A surface that mixes charged and nonpolar side chains poses a double problem: a binder must shield the greasy groups from water without burying a charge that has no partner. Such a surface, largely helical, was the site considered here on a bacterial DUF86 domain-containing protein, and the binder was a 73-residue miniprotein. All structures and binding effects described below were computed, and none was measured.

Target sequence: MSKHDYRVTLRQIEEYAGRAQEICAGKTLDELVGDWQATLALERALEILGEAVKRLPNDLRNRYTQVEWRAIAGMRDRLIHGYDSIKHEILWNAVHEQLPTLQVTIQQMLDDLESDDTR

Starting binder sequence: DEEREEAEEIVRRIIKRNDPKSALTNVYFEGDPEILKVAFDLFAKKAKEKNEAFKEFFKEYSEEELRELLGLD

Modelled complex:
């Protein structure tokens, strides 16, 4: 995969990480769980995010080890296979504990690609 | 066996890099049953070894609550 091909994927990761955070913004865990529309939207946003992470090449992900890439990709698999048994507290934790580092890292990756392109 | 050893390596890496709550999240999304079992064992072991972060974690979660969260019985 060329560097230009995965810029679209990085932008998608950035977008859906932001949407997941927005869905949770201003809510407690109990408020999120009690809002079935927000819960479904969160699940879908995180599923899309995890799918996008799976499309990134391993060589690229291995250069930014501050992100737990395997867990984020695996989140999609859990959401697909475990709809009725998903633990919403864990999704809440992912949004608050994992996504801030991911977003900073995605911006760094995009910046690094721009530097390579100008050479 | 080989599967358990691989699971232990994964879980120890996750524990080393993350606080216990973040480690729980990462383990949950690995999703593999052996990883989940090993994670429970290692979380409990760290608390018994008087690791302060894991002791604080178990003030919030009982062992039974953790087992339920991970889907273990």
């Amino acid at each position: 995969m060329s560097k230009h091909d995965y810029r679209v994927t990085l932008r998608q990761i950035e977008e859906y990480a932001g949407r997941a955070q927005e869905i949770c913004a201003g809510k407690t865990l109990d408020e999120l769980v009690g809002d079935w529309q927000a819960t479904l939207a969160l699940e879908r946003a995180l599923e899309i995010l995890g799918e996008a992470v799976k499309r990134l090449p391993n060589d690229l992900r291995n250069r930014y080890t501050q992100v737990e890439w395997r867990a984020i990709a695996g989140m999609r698999d859990r959401l697909i296979h475990g709809y009725d048994s998903i633990k919403h507290e864990i999704l809440w934790n992912a949004v608050h504990e994992q996504l801030p580092t991911l977003q900073v890292t995605i911006q760094q990756m995009l910046d690094d690609l721009e530097s390579d392109d100008t050479r | 066996d080989e599967e358990r050893e691989e699971a232990e390596e994964i879980v120890r890496r996750i524990i080393k890099r993350n606080d216990p709550k973040s480690a729980l999240t990462n383990v949950y999304f690995e999703g593999d049953p052996e990883i989940l079992k090993v994670a429970f064992d290692l979380f409990a072991k760290k608390a018994k070894e008087k690791n302060e972060a894991f002791k604080e974690f178990f003030k919030e979660y009982s062992e039974e609550e953790l087992r339920e969260l991970l889907g273990l019985d």

Each design was built on the best one so far, the incumbent, and compared with it. Substitutions always refer to the binder. The starting sequence, the first incumbent, could not be placed reliably on the target.

The first design combined Ile10 to Glu in helix 1 with Lys21 to Met and Tyr28 to Phe in helix 2, and was predicted to be deleterious. Neither it nor its parent had a dependable binding mode, so contacts offered no explanation. The substitutions were discarded.

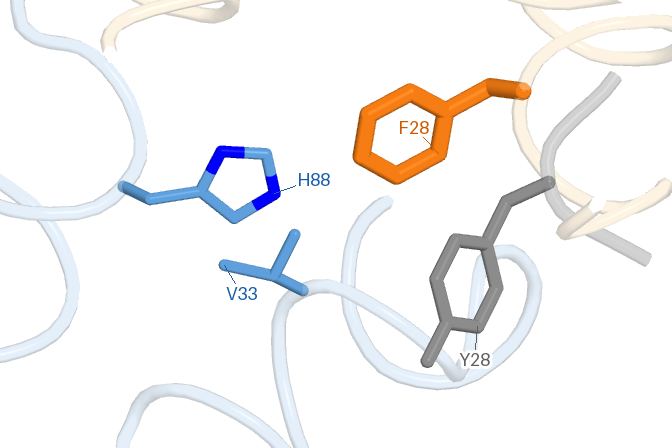
Tyr28 to Phe near target Val33 and His88, with the old binder laid onto the new pose; in close-ups the old side chain is gray, the new one orange and target residues blue. These views use one predicted model apiece and draw its polar contacts as dashes; the description keeps to bonds found in a majority of the models.

With Thr25 to Leu in helix 2 and Leu69 to Met in helix 5, the modelled interface deteriorated. The placement was again too uncertain to interpret, and the starting sequence stayed.

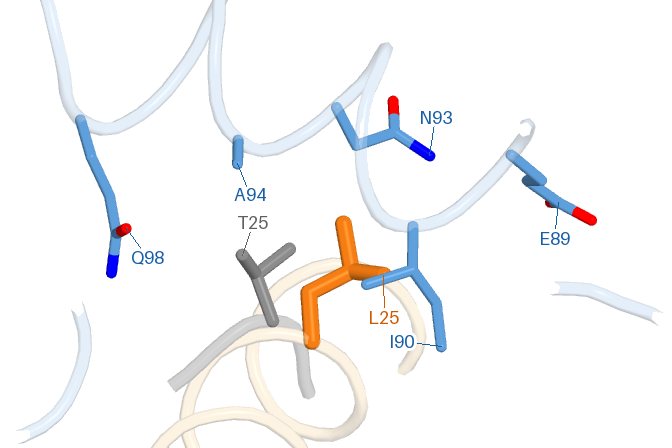
Thr25 to Leu, with target Glu89, Ile90, Asn93, Ala94 and Gln98.

Asn18 to Tyr in a loop, together with Ser22 to Thr and Tyr28 to Phe in helix 2, was predicted to be beneficial. A defined binding mode emerged. Tyr18 lay against target Glu68 and hydrogen-bonded to it, while Thr22 touched target Glu97. Phe28 rested on target Arg78 and Ile90, with a backbone hydrogen bond to Arg78. An aromatic ring can cover both a branched hydrocarbon and the aliphatic stem of an arginine, although no single substitution could be credited. All three were carried forward.

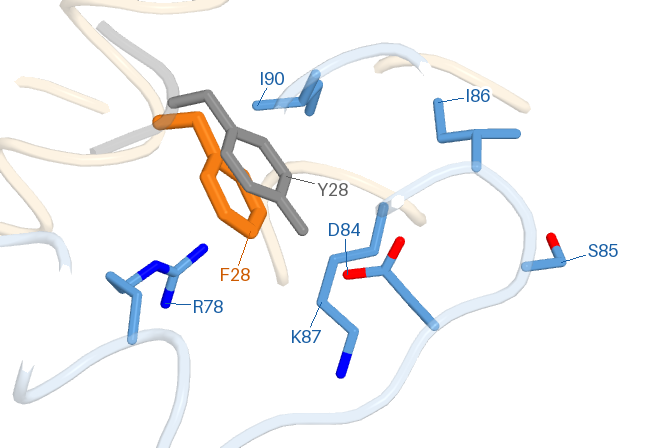
Tyr28 to Phe, with target Arg78, Asp84, Ser85, Ile86, Lys87 and Ile90.

Asn26 to Lys, in helix 2, was predicted to be strongly deleterious. The asparagine had fitted against target Glu68 and Ala71 and hydrogen-bonded to Gln98, whereas the lysine variant had no reliable placement. Despite the nearby acid, a long cation probably could not replace a compact amide here, and Asn26 was retained.

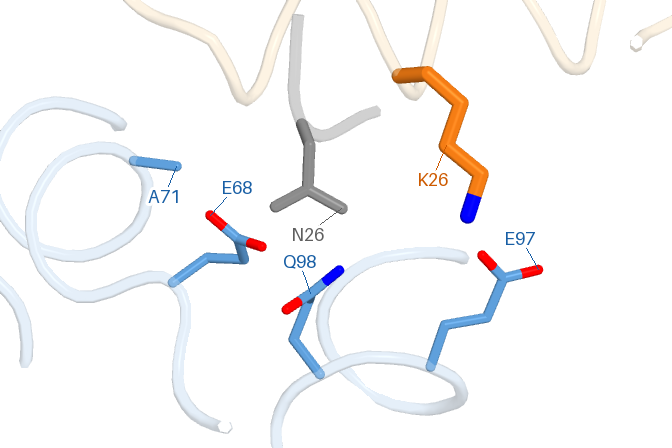
Asn26 to Lys, with target Glu68, Ala71, Glu97 and Gln98.

On changing Arg17 to Gly in helix 1, the modelled interface deteriorated sharply. Arg17 had formed a salt bridge with target Glu68, leaned on Gln66 and hydrogen-bonded to the backbone of Thr65 and Gln66. With glycine the binding mode became uncertain, plausibly because it removed the charge and also loosened the helix. The incumbent stood.

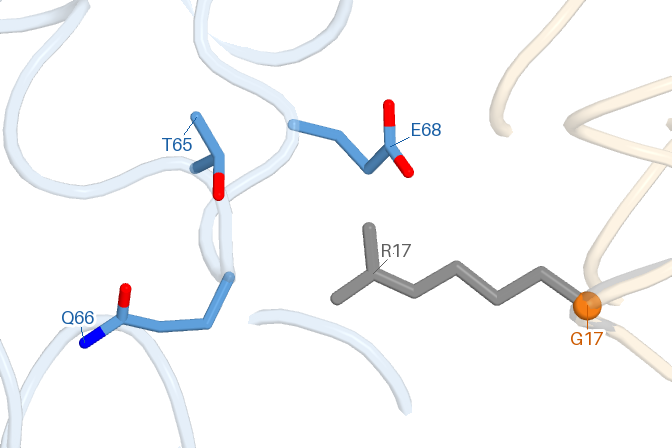
Arg17 to Gly, laid onto the earlier pose, with target Thr65, Gln66 and Glu68.

Arg17 to Tyr was then paired with Thr22 to Tyr, and the predicted effect was severely deleterious. The design lacked a credible pose and was dropped. Tyrosine could not reproduce the salt bridge from position 17 to target Glu68, and a large ring may have crowded the spot where Thr22 met target Glu97.

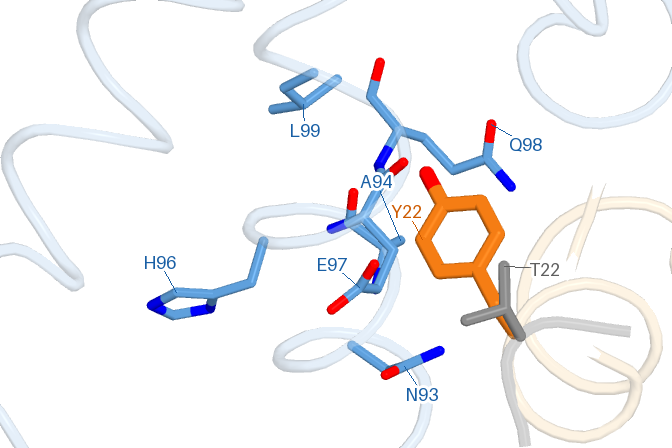
Thr22 to Tyr, laid onto the earlier pose, with target Asn93, Ala94, His96, Glu97, Gln98 and Leu99.

Lys21 to Arg and Thr22 to Ala in helix 2, with Ile35 to Gln in helix 3, were together predicted to be highly deleterious. Previously Lys21 had paired with target Glu89, Thr22 had touched Glu97 and Ile35 had grazed Arg70. The variant could not be positioned with confidence, even though arginine preserved the charge. Responsibility could not be assigned among the three, and none was kept.

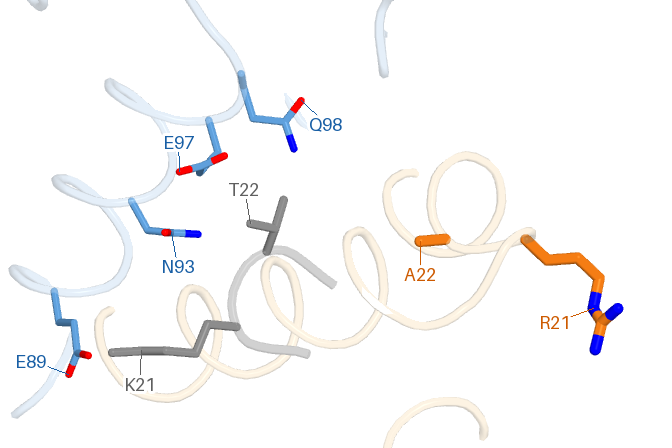
Lys21 to Arg and Thr22 to Ala, laid onto the earlier pose, with target Glu89, Asn93, Glu97 and Gln98.

After Ile14 to Leu in helix 1, the modelled interface improved. Isoleucine had made no consistent target contact, and leucine only brushed target Glu68. Elsewhere, binder Glu30 gained packing against target Ala71, while binder Arg17 lost its hydrogen bond to the Thr65 backbone. The benefit may have been indirect, since leucine suits a helix better than its β-branched isomer. This design became the incumbent.

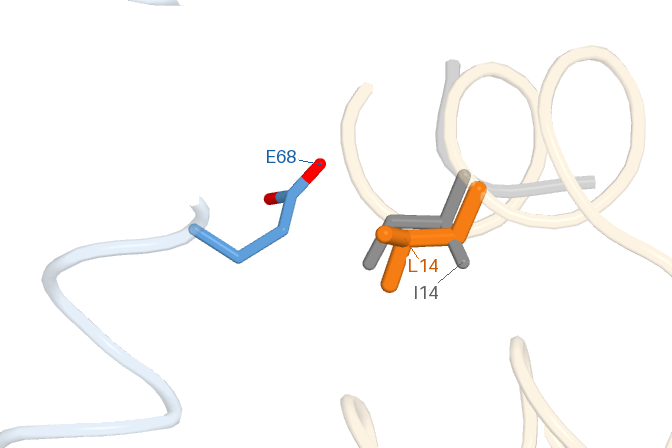
Ile14 to Leu, with target Glu68.

Phe28 to Met and Glu30 to Leu in helix 2, with Leu36 to Ser in helix 3, were predicted to be deleterious. Met28 still reached target Ile90 but lost both the packing and the backbone hydrogen bond with Arg78. Leu30 covered target Arg70 and Ala71 as glutamate had, without the salt bridge to Arg70, and Ser36 gave up a marginal contact with Arg78. Binder Phe29 gained target Ala94, whereas binder Thr25 lost packing on Asn93. Poorer coverage of Arg78 was one possible cause, and the set was rejected.

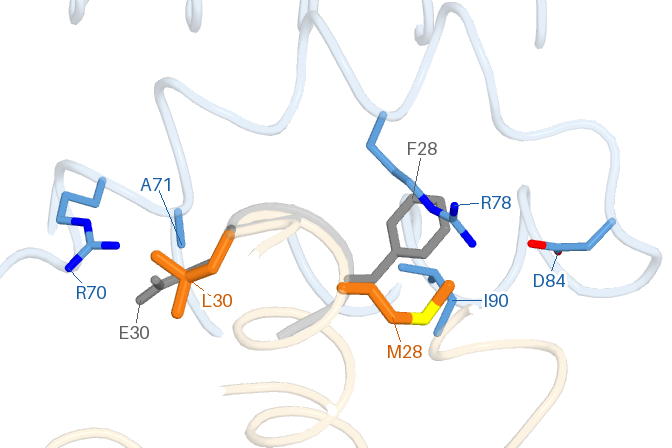
Phe28 to Met and Glu30 to Leu, with target Arg70, Ala71, Arg78, Asp84 and Ile90.

When the loop substitution Tyr61 to Phe was made, the modelled interface deteriorated. Tyrosine had hydrogen-bonded to target Glu89, whereas phenylalanine merely lay against Ile86 and Glu89, and binder Glu30 also lost contact with target Ala71. The hydroxyl, a good donor to a carboxylate, appeared to be worth more than the packing, so Tyr61 remained.

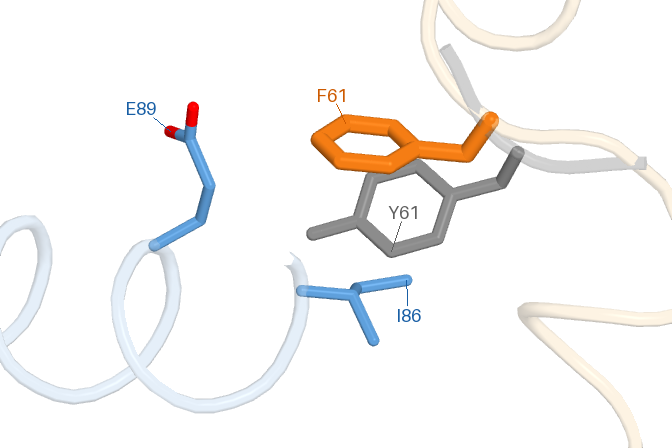
Tyr61 to Phe, with target Ile86 and Glu89.

Arg17 to Lys was predicted to be neutral. Lysine kept the salt bridge to target Glu68 but gave up the packing and backbone hydrogen bond with Gln66. Taken with the glycine and tyrosine designs, this suggested that the positive charge mattered more than arginine's additional contacts. The incumbent kept Arg17.

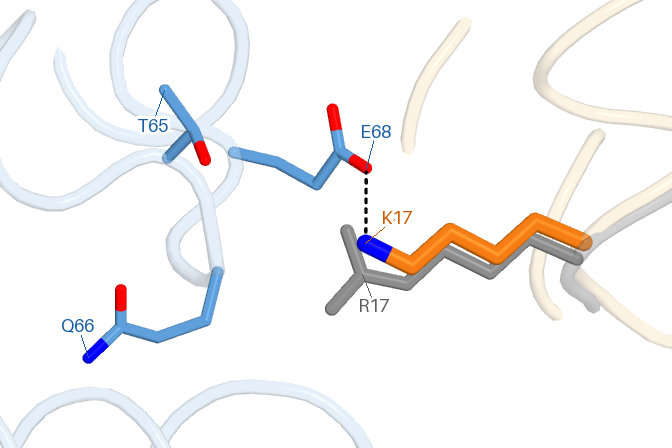
Arg17 to Lys, with target Thr65, Gln66 and Glu68.

Ile10 to Val, Phe28 to Leu and Glu60 to Pro, in helices 1, 2 and 4, came next, and the modelled interface deteriorated markedly. Ile10 had only skimmed target Arg70, Phe28 had covered Arg78 and Ile90, and Glu60 had sat near the like charge of Glu89. No trustworthy pose survived. Loss of the ring or a proline within a helix could each have outweighed any relief of repulsion, and the design was set aside.

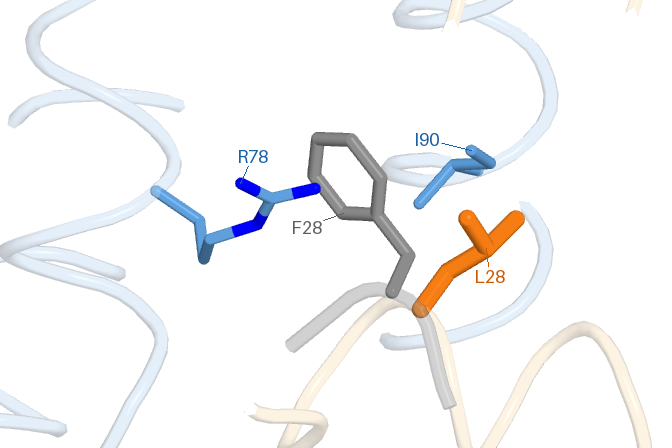
Phe28 to Leu, laid onto the earlier pose, with target Arg78 and Ile90.

Lys21 to Met, accompanied by Phe57 to Leu in helix 4, was predicted to be beneficial. Lysine had packed and ion-paired with target Glu89, whereas methionine spread across Glu89, Ile90 and Asn93. Position 57 made no persistent target contact in either form, and binder Glu30 lost its contact with target Ala71. Broader nonpolar packing may have repaid the lost salt bridge, but an internal effect of Leu57 could not be excluded. Both were adopted. Met21 had also appeared in the first design, alongside different substitutions and without a defined pose.

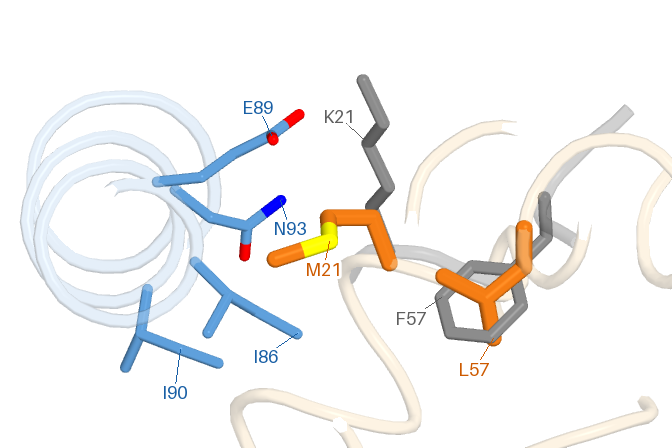
Lys21 to Met and Phe57 to Leu, with target Ile86, Glu89, Ile90 and Asn93.

For Leu70 to Trp, in helix 5, the prediction was strongly deleterious. Both side chains made only glancing contact with target Arg78, so the contacts did not account for the result. The bulky indole may have disturbed the binder's own packing. Leu70 was kept.

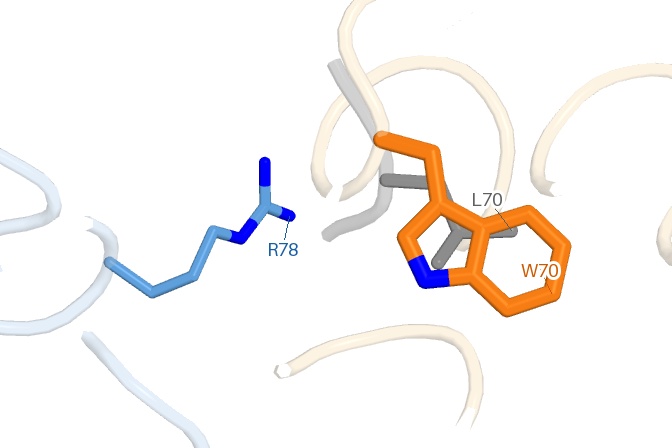
Leu70 to Trp, with target Arg78.

With Thr25 to His, the modelled interface deteriorated greatly. Threonine had nestled against target Ile90, Asn93 and Ala94 and hydrogen-bonded to Asn93, while the histidine variant had no settled binding mode. The space was probably too tight for an imidazole ring, and the incumbent was unchanged.

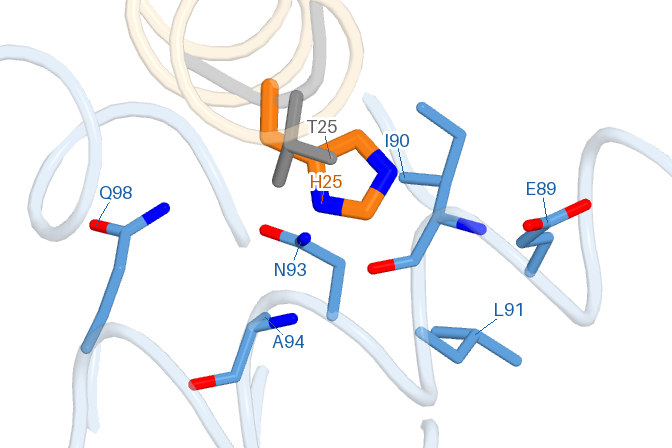
Thr25 to His, laid onto the earlier pose, with target Glu89, Ile90, Leu91, Asn93, Ala94 and Gln98.

Glu30 to Met was predicted to be beneficial. Glutamate had packed and formed a salt bridge with target Arg70, and methionine covered both Arg70 and Ala71. Binder Asp32 took over the salt bridge, binder Leu69 gained contact with target Lys87, and binder Thr25 lost contact with target Ile90. The design thus seemed to add nonpolar coverage while still satisfying the arginine's charge. Leu30 had reached the same residues earlier, but its accompanying substitutions prevented a direct comparison. Met30 entered the incumbent.

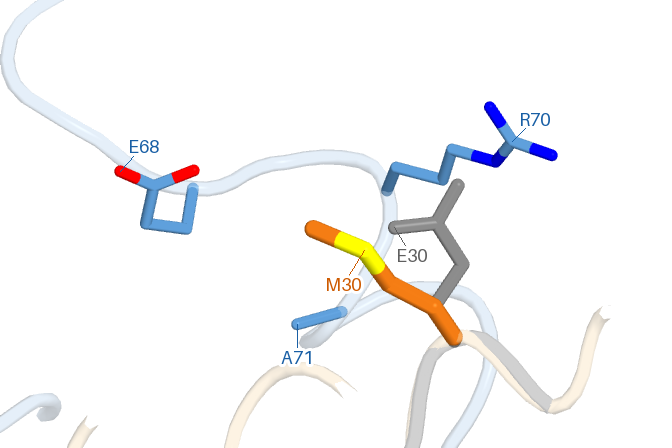
Glu30 to Met, with target Glu68, Arg70 and Ala71.

Thr25 to Val with Phe28 to Glu was predicted to be severely deleterious. No reliable placement remained. Valine matched threonine in shape but lacked a hydroxyl to offer target Asn93. Glutamate might have paired with target Arg78, but it replaced the ring that had covered Arg78 and Ile90 with a charge beside a hydrophobic residue. The two effects could not be separated, and neither substitution was kept.

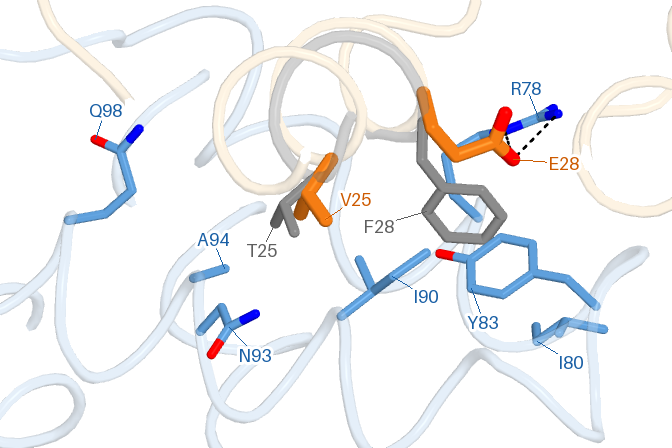
Thr25 to Val and Phe28 to Glu, laid onto the earlier pose, with target Arg78, Ile80, Tyr83, Ile90, Asn93, Ala94 and Gln98.

The best design overall was the one that introduced Met30, and it also carried Leu14, Tyr18, Met21, Thr22, Phe28 and Leu57. It was predicted to be far better than the start, with a confidently modelled interface.

Final binder sequence: DEEREEAEEIVRRLIKRYDPMTALTNVFFMGDPEILKVAFDLFAKKAKEKNEAFKELFKEYSEEELRELLGLD

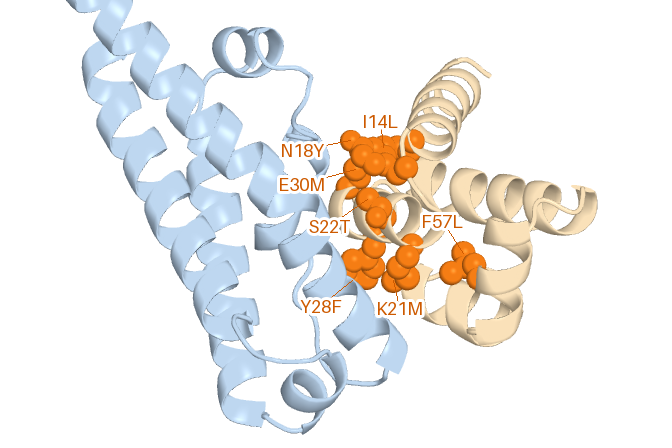
The final complex, with the target pale blue, the binder pale orange and side chains that differ from the start as orange spheres.

Overall, the predictions favored a nonpolar face on binder helix 2, bordered by matched polar groups. Met21, Phe28 and Phe29, joined by Leu69 from helix 5, gathered around target Ile90. Phe29 also reached target Ala71, Met75 and Arg78, and Met30 covered Arg70 and Ala71. Compact polar side chains suited binder positions 22, 25 and 26, where both threonines hydrogen-bonded to target Asn93 and the asparagine fitted against Glu68 and Ala71. Target Glu68 was best served by a cation at binder position 17, either arginine or lysine, with support from Arg13 and Tyr18. The binder's Tyr61 hydroxyl suited target Glu89, and its Asp32 balanced target Arg70.

The predictions disfavored larger side chains at binder positions 25, 26 and 70, and removal of the charge at 17 or the hydroxyl at 61. Designs with tyrosine or alanine at 22, or without the ring at 28, also fared worse, although always in combination with other substitutions. Binder Asp19 and Glu60 remained near the like charges of target Glu97 and Glu89, and whether relieving either repulsion alone would help was not tested.